The binder covers a mixed surface of helices and loops on a DinB superfamily protein from Aquisphaera, where nonpolar side chains lie among charged ones and exposed backbone. Every structure and outcome here is computed by a model, and no binding has been measured in an experiment.

Target sequence: MNSRRMTLRFDSMDDIIPEVERLRRGCRTVGTWSLAQICQHLAMVARRVVDMPATDTPDRSQWVPPEQKAEVFRSGRIPEGLPAPDALLPPKDVDLDAAVEALRSALAYFKASDGPKVPHRFFGYLTRDEWEQLQCIHCAHHLSFAIPDATSR

Starting minibinder, 78 residues: MEKKKFKSKEEAIAWRNKINFEYGPGGPFYDPHIKENLDGSGNYSEEEREELKEKYEKKDKEFKKLMKIYKEQYKKFE

Co-folded model of the target and the binder:
Amino acid sequence: MNSRRMTLRFDSMDDIIPEVERLRRGCRTVGTWSLAQICQHLAMVARRVVDMPATDTPDRSQWVPPEQKAEVFRSGRIPEGLPAPDALLPPKDVDLDAAVEALRSALAYFKASDGPKVPHRFFGYLTRDEWEQLQCIHCAHHLSFAIPDATSR
Amino acid sequence: MEKKKFKSKEEAIAWRNKINFEYGPGGPFYDPHIKENLDGSGNYSEEEREELKEKYEKKDKEFKKLMKIYKEQYKKFE
């Protein structure tokens, strides 16, 4: 808690890349992932949620109560330590320039899409506005583990 | 949540899902990458690793307490 930036928040998906560029100029990370790994993970998630095909048989087994969904969207906070599926884990050795461009491209891809067409693992079916807000929440969560150096602007 | 009492099986399952979300399915140490960071493979100083360990041990204790409440109360519907 004391080491990551609990106050980081994106009000629009358009605010994400400017923060990444600030961090790119110099930062340290306080979690398991480097900045490159964070960007790669966020890119992979953004593309996957758009690309997943619609299904008639959604897995509801982990859906949370509506009040928990409402609290996440109100607070802009998700829990630390939720495991990512293996397919969404970033490689250990990730080129930062490539990862930043992957994230830029993935966010543009998400913005251009009609999707997602699938329910969220925990929150069930989301509106398009809720999906966009969740992208902001998800990106803020992971980027909060990157702390800009004093000289970054 | 020590005083949580469920009115139905569905309510108990929803509460379980809330706890699994808040703490991680299987608890805060389920993700092996968290354990790797605690073992010193991450970017933390030794002092930061001790703080992280204490934080996660506290979370795990609370998770186990809450899951015990769930299991005891769920039996009423079986």

The binder's first helix lies against the target stretch from Ser61 to Val72, and the loop that follows reaches the target's Gly81 and Pro83. Each variant is compared with the parent sequence, meaning the best design so far. Changes are always made in the binder.

## Variant 1: positions 22, 25 and 54

We change glutamate 22 to arginine, proline 25 to phenylalanine and glutamate 54 to lysine. Glu22, in the first helix, rests against the target's Gln68, and Pro25, in the loop, against its Pro83. Glu54, in the third helix, has no lasting target contact.

The variant comes out ahead in the prediction and becomes the parent sequence. Arg22 hydrogen-bonds to the target's Gln68 and forms a salt bridge with Glu71, while Phe25 spreads over Gln62, Leu82, Pro83 and Phe122. Lys54 stays out of contact. Charge pairing and extra nonpolar burial both plausibly help, but their shares cannot be separated.

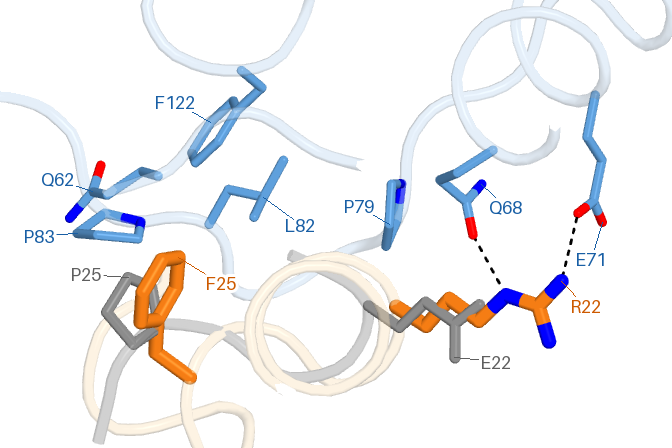
Proline 25 to phenylalanine and glutamate 22 to arginine, with old side chains gray, new ones orange, and target residues including Gln68, Glu71, Pro83 and Phe122 blue. Each close-up shows one of several predicted models, with close polar atoms joined by dashes; a bond that most other predictions lack is treated as absent in the text.

## Variant 2: position 52

Next comes leucine 52 to glutamate, at a third-helix position with no steady hold on the target.

This change comes out ahead in the prediction and is kept. Glu52 forms no steady contact either, so the interface does not explain the gain.

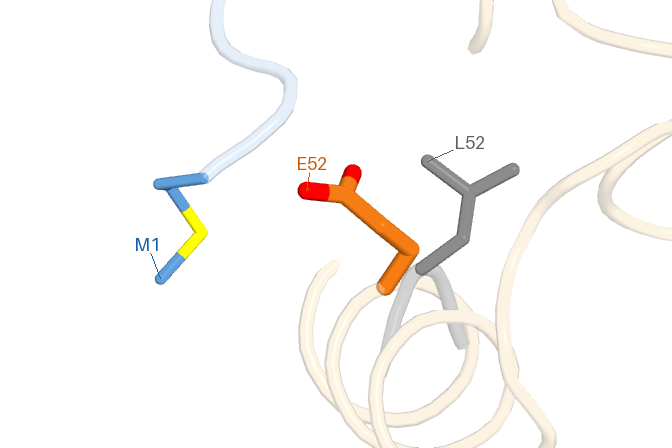
Leucine 52 to glutamate, with the target's Met1.

## Variant 3: position 31

In the loop, we change aspartate 31 to threonine. Asp31 lies against the target's Gly81 and hydrogen-bonds to its backbone.

The prediction puts the variant behind. Thr31 still touches Gly81, but the hydrogen bond disappears, as does a backbone bond between the binder's His33 and the target's Thr32. Aspartate's carboxylate probably helps position the loop in a way that threonine's hydroxyl cannot.

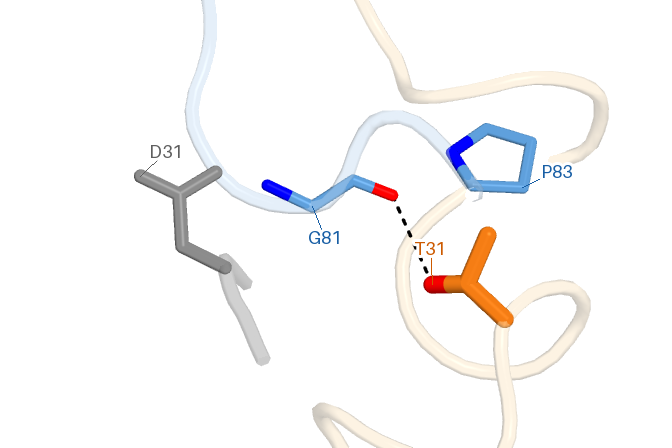
Aspartate 31 to threonine near the target's Gly81 and Pro83, with the old binder laid onto the new pose.

## Variant 4: positions 22, 33 and 34

This variant combines arginine 22 to glutamate, histidine 33 to proline and isoleucine 34 to phenylalanine. Arg22 engages the target's Gln68 and Glu71. In the loop, His33 sits against the target's Trp33, Ile38, His142 and Phe145, hydrogen-bonding to His142 and, backbone to backbone, to Thr32. Ile34 grazes the target's Gly31.

It comes out far behind in the prediction. Glu22 merely touches Gln68, and neither Pro33 nor Phe34 holds a contact. Proline lacks both histidine's polar ring and a backbone NH, making it a likely culprit, although the lost salt bridge and the bulkier residue 34 may also matter.

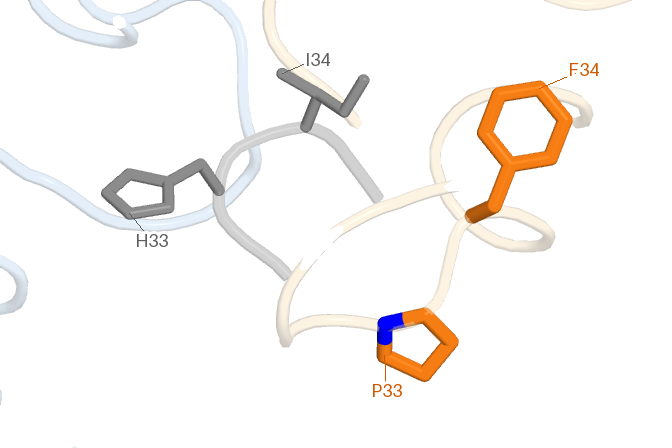
Histidine 33 to proline and isoleucine 34 to phenylalanine, with the old binder laid onto the new pose and no target residue near enough to draw.

## Variant 5: position 21

Here we change phenylalanine 21 to histidine. From the first helix, Phe21 reaches into a pocket formed by the target's Val64, Gln68, Val72, Pro79, Leu82, Phe122 and Phe123.

In the prediction the variant falls far behind, and the model cannot place the binder with confidence. The pocket is mostly nonpolar, so histidine's smaller ring probably fills it less well while burying nitrogens that need hydrogen-bond partners.

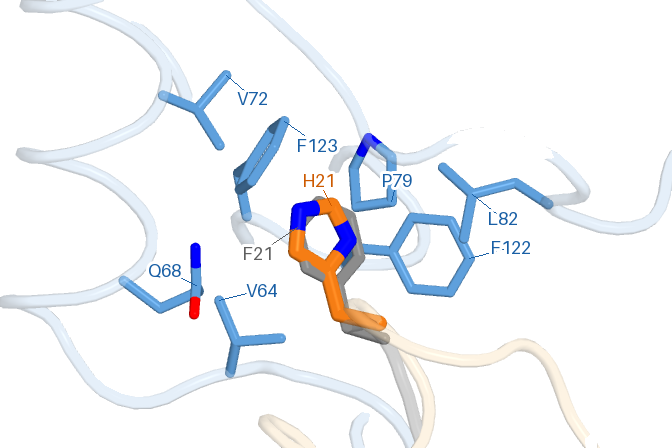
Phenylalanine 21 to histidine, laid onto the earlier pose among target residues including Val64, Val72 and Phe122.

## Variant 6: positions 17 and 21

We pair asparagine 17 to phenylalanine with phenylalanine 21 to leucine. Asn17, one helical turn before the pocket-filling Phe21, touches the target's Gln62 and Trp63 and hydrogen-bonds to the backbone of Ser61 and Trp63.

The pair comes out far behind in the prediction. The binder shifts so that Phe17 occupies most of the pocket, leaving Leu21 against the target's Ile78 and Pro79. This suggests that the pocket attracts a phenyl ring, but that supplying it from position 17 sacrifices the backbone bonds and the helix's original alignment.

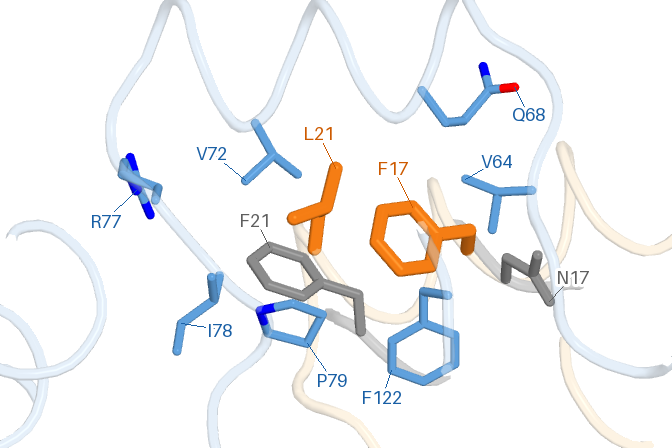
Asparagine 17 to phenylalanine and phenylalanine 21 to leucine near the target's Val64, Ile78, Pro79 and Phe122, with the old binder laid onto the new pose.

## Variant 7: positions 21 and 32

The changes are phenylalanine 21 to serine and proline 32 to tryptophan. Phe21 occupies the pocket, and Pro32, in the loop, leans on the target's Trp33.

This variant lands far behind in the prediction, with no reliable placement. Small, polar serine would leave the pocket nearly empty, which could be explanation enough, so we learn little about Trp32.

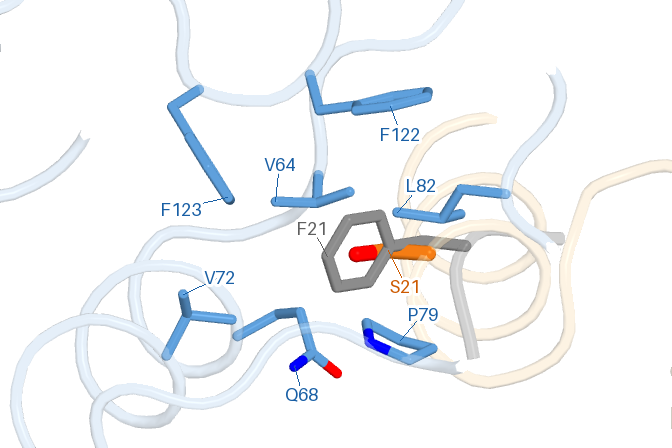
Phenylalanine 21 to serine, laid onto the earlier pose near the target's Val64, Leu82 and Phe123.

## Variant 8: positions 18 and 24

We try lysine 18 to arginine with glycine 24 to arginine. Lys18, in the first helix, lies along the target's Pro65 and Gln68. Gly24, in the loop, only brushes the target's Gly81, Leu82 and Pro83.

The result comes out behind in the prediction. Arg18 keeps the same partners, Arg24 finds none, and the binder's Phe25 loses touch with the target's Gln62. The loop may need glycine's backbone freedom, though neither change is tested alone.

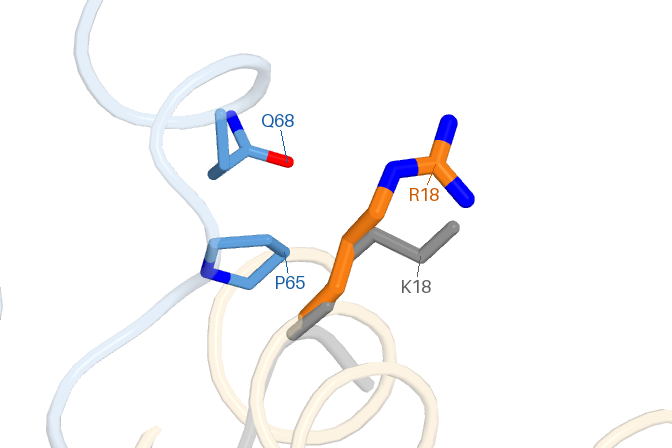
Lysine 18 to arginine, beside the target's Pro65 and Gln68.

## Variant 9: positions 57 and 60

In the third helix, we change glutamate 57 to lysine and aspartate 60 to glutamate. Neither original residue keeps contact with the target.

The variant comes out ahead in the prediction, and both changes enter the parent sequence. The new residues also stay off the target, so contacts offer no explanation. Glutamate generally suits a helix better than aspartate, which might steady the binder itself.

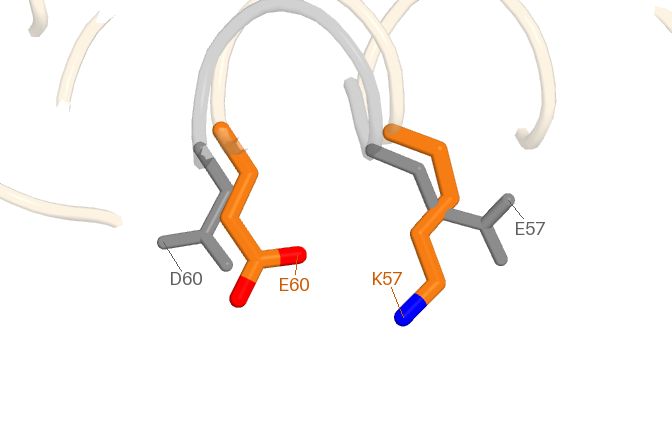
Glutamate 57 to lysine and aspartate 60 to glutamate, with no target residue near enough to draw.

## Variant 10: position 34

Now we change isoleucine 34 to alanine. In the current parent sequence, this loop residue rests on the target's Val30.

The change comes out far behind in the prediction, and the binder's position becomes uncertain. One lost contact hardly explains so large an effect. Isoleucine's branched side chain may also brace the loop that presents the binder's His33.

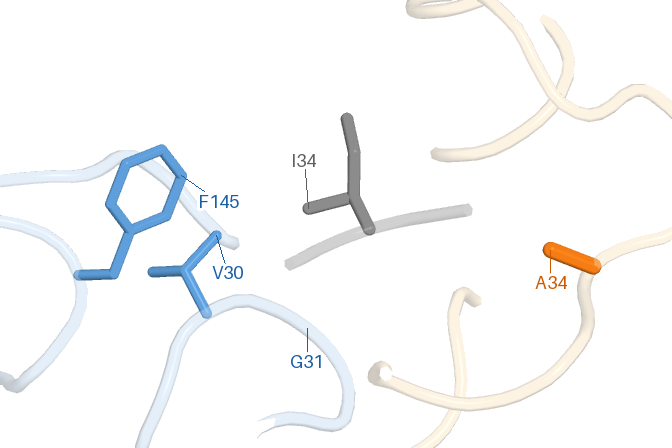
Isoleucine 34 to alanine, laid onto the earlier pose near the target's Val30, Gly31 and Phe145.

## Variant 11: position 21

We change phenylalanine 21 to valine, again in the pocket lined by the target's Val64, Val72 and Phe122.

Valine leaves the design far behind in the prediction, without a dependable binding arrangement. Being nonpolar is apparently not enough: the short side chain probably cannot reach across the pocket.

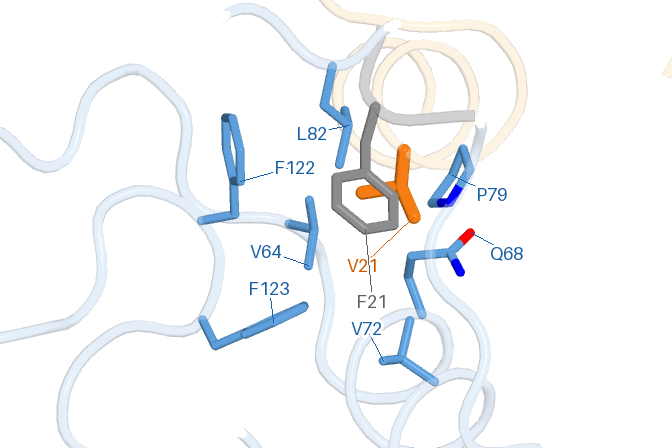
Phenylalanine 21 to valine, laid onto the earlier pose near the target's Val64, Val72 and Phe122.

## Variant 12: position 52

This variant changes glutamate 52 to lysine, reversing the charge of a third-helix residue with no regular target partner.

It comes out behind in the prediction. Lys52 has no partner either, while the binder's Asp31 loses a hydrogen bond that it makes to the target's His141 in the parent sequence. Glutamate has now outperformed both leucine and lysine, perhaps through an indirect effect of its negative charge.

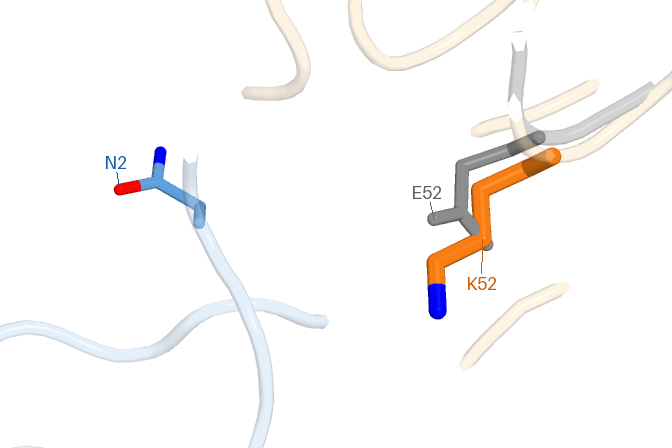
Glutamate 52 to lysine, with the target's Asn2.

## Variant 13: positions 21, 29 and 36

We combine phenylalanine 21 to isoleucine, phenylalanine 29 to methionine and glutamate 36 to tyrosine. Phe21 fills the pocket, and the loop's Phe29 skims the target's Glu80 and Gly81. Glu36, in the second helix, hydrogen-bonds to the target's Thr32 and forms a salt bridge with Lys92.

The prediction places this combination far behind and yields no trustworthy complex. Isoleucine lacks a broad, flat ring for the pocket, and tyrosine lacks the charge to pair with Lys92. Either could contribute, as could Met29.

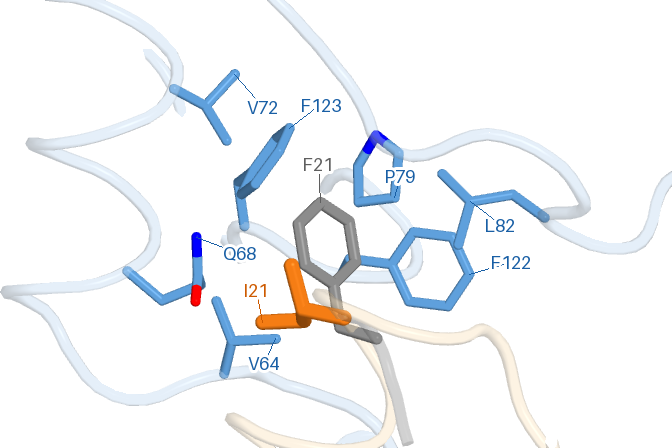
Phenylalanine 21 to isoleucine, laid onto the earlier pose near the target's Val72, Pro79 and Phe123.

## Variant 14: position 44

We change tyrosine 44 to asparagine. Tyr44 sits in a loop and touches the target's Asn2.

The variant comes out behind in the prediction. Asn44 makes no lasting contact, which suggests that tyrosine's long aromatic side chain supplies useful packing at this edge.

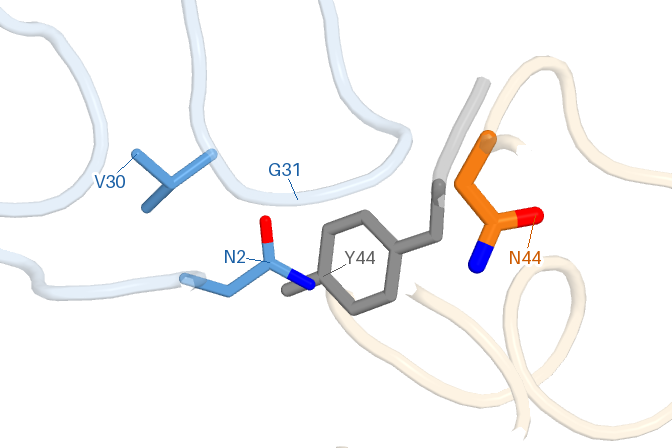
Tyrosine 44 to asparagine, near the target's Asn2, Val30 and Gly31.

## Variant 15: positions 18, 21 and 37

Here the changes are lysine 18 to serine, phenylalanine 21 to histidine and asparagine 37 to phenylalanine. Lys18 touches the target's Pro65 and Gln68 and now also forms a salt bridge with Glu67. Phe21 sits in the pocket, and Asn37, in the second helix, lightly touches the target's Gly31 and Thr32.

Together they come out far behind in the prediction, with the binding geometry unresolved. His21 alone produces the same outcome in variant 5, so the other two changes cannot be judged, except that they do not rescue it.

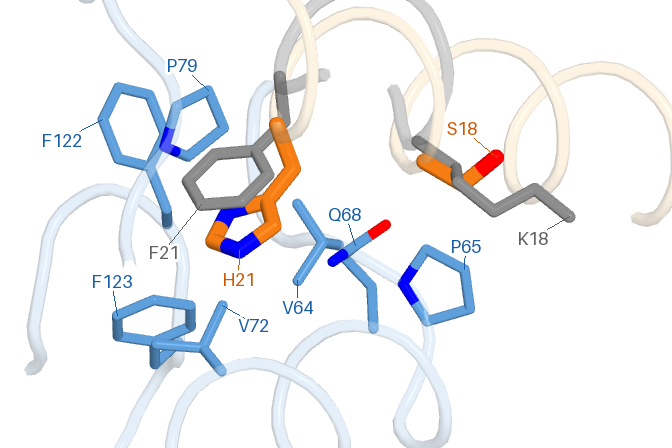
Phenylalanine 21 to histidine and lysine 18 to serine, laid onto the earlier pose near the target's Pro65, Gln68 and Phe122.

## Variant 16: positions 18, 29 and 51

We change lysine 18 to alanine, phenylalanine 29 to tyrosine and glutamate 51 to tyrosine. Lys18 engages the target's Pro65, Glu67 and Gln68. Phe29 makes only glancing contact with the target's Glu80 and Gly81, as does Glu51, in the third helix, with its Met1.

This variant comes out behind in the prediction. Tyr51 packs against Met1 and hydrogen-bonds to its backbone, but Tyr29 has no steady partner and Ala18 retains only Pro65. The salt bridges from binder positions 18 and 22 both vanish, and their loss may outweigh the new contact.

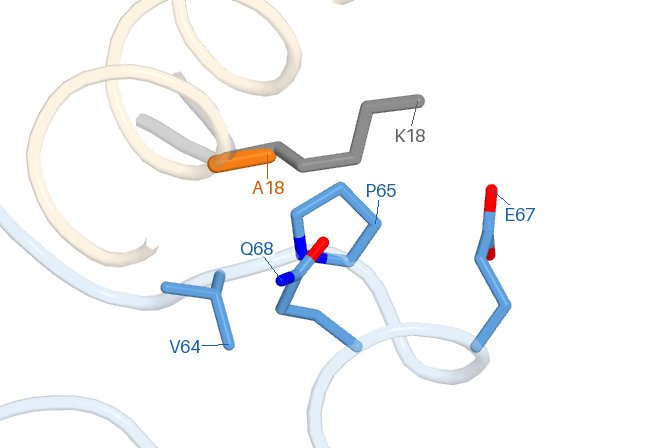
Lysine 18 to alanine, near the target's Val64, Pro65, Glu67 and Gln68.

## What this target wants from a binder

The best design overall is variant 9, which carries Arg22, Phe25, Glu52, Lys54, Lys57 and Glu60. It comes out far ahead of the starting design in the prediction, and its modelled interface is confident.

Final sequence: MEKKKFKSKEEAIAWRNKINFRYGFGGPFYDPHIKENLDGSGNYSEEEREEEKKKYKKKEKEFKKLMKIYKEQYKKFE

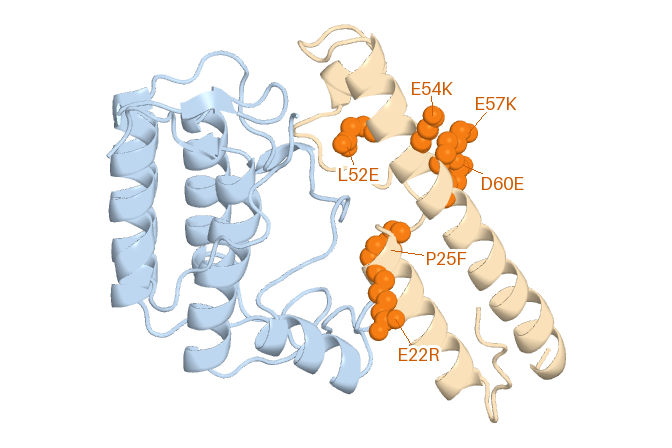
The final complex, with the target pale blue, the binder pale orange and side chains that differ from the start as orange spheres.

The predictions most clearly favor phenylalanine at binder position 21, in the pocket around the target's Val64, Val72 and Phe122. Every variant that replaces it falls far behind. Around it, the favored design has Asn17 bonding to target backbone, Phe25 covering the target's Leu82 and Pro83, and positive side chains at 18 and 22 facing the target's Glu67 and Glu71. Support for these neighbors comes only from combined changes.

In the binder's loops, the predictions favor aspartate at 31 for hydrogen bonding, and isoleucine at 34 and tyrosine at 44 for packing. The binder's His33 and Glu36 hold the region around the target's Thr32, though neither is tested alone. Its Lys55 and Tyr56 meet the target's Glu80 but are never varied. Glutamate is preferred at 52 despite making no steady contact.

The predictions argue against smaller or more polar residues at 21, shifting the aromatic ring to 17, and trimming 34 or 44. More tentatively, they discourage proline at 33 and giving up the salt bridges to the target's acidic helix.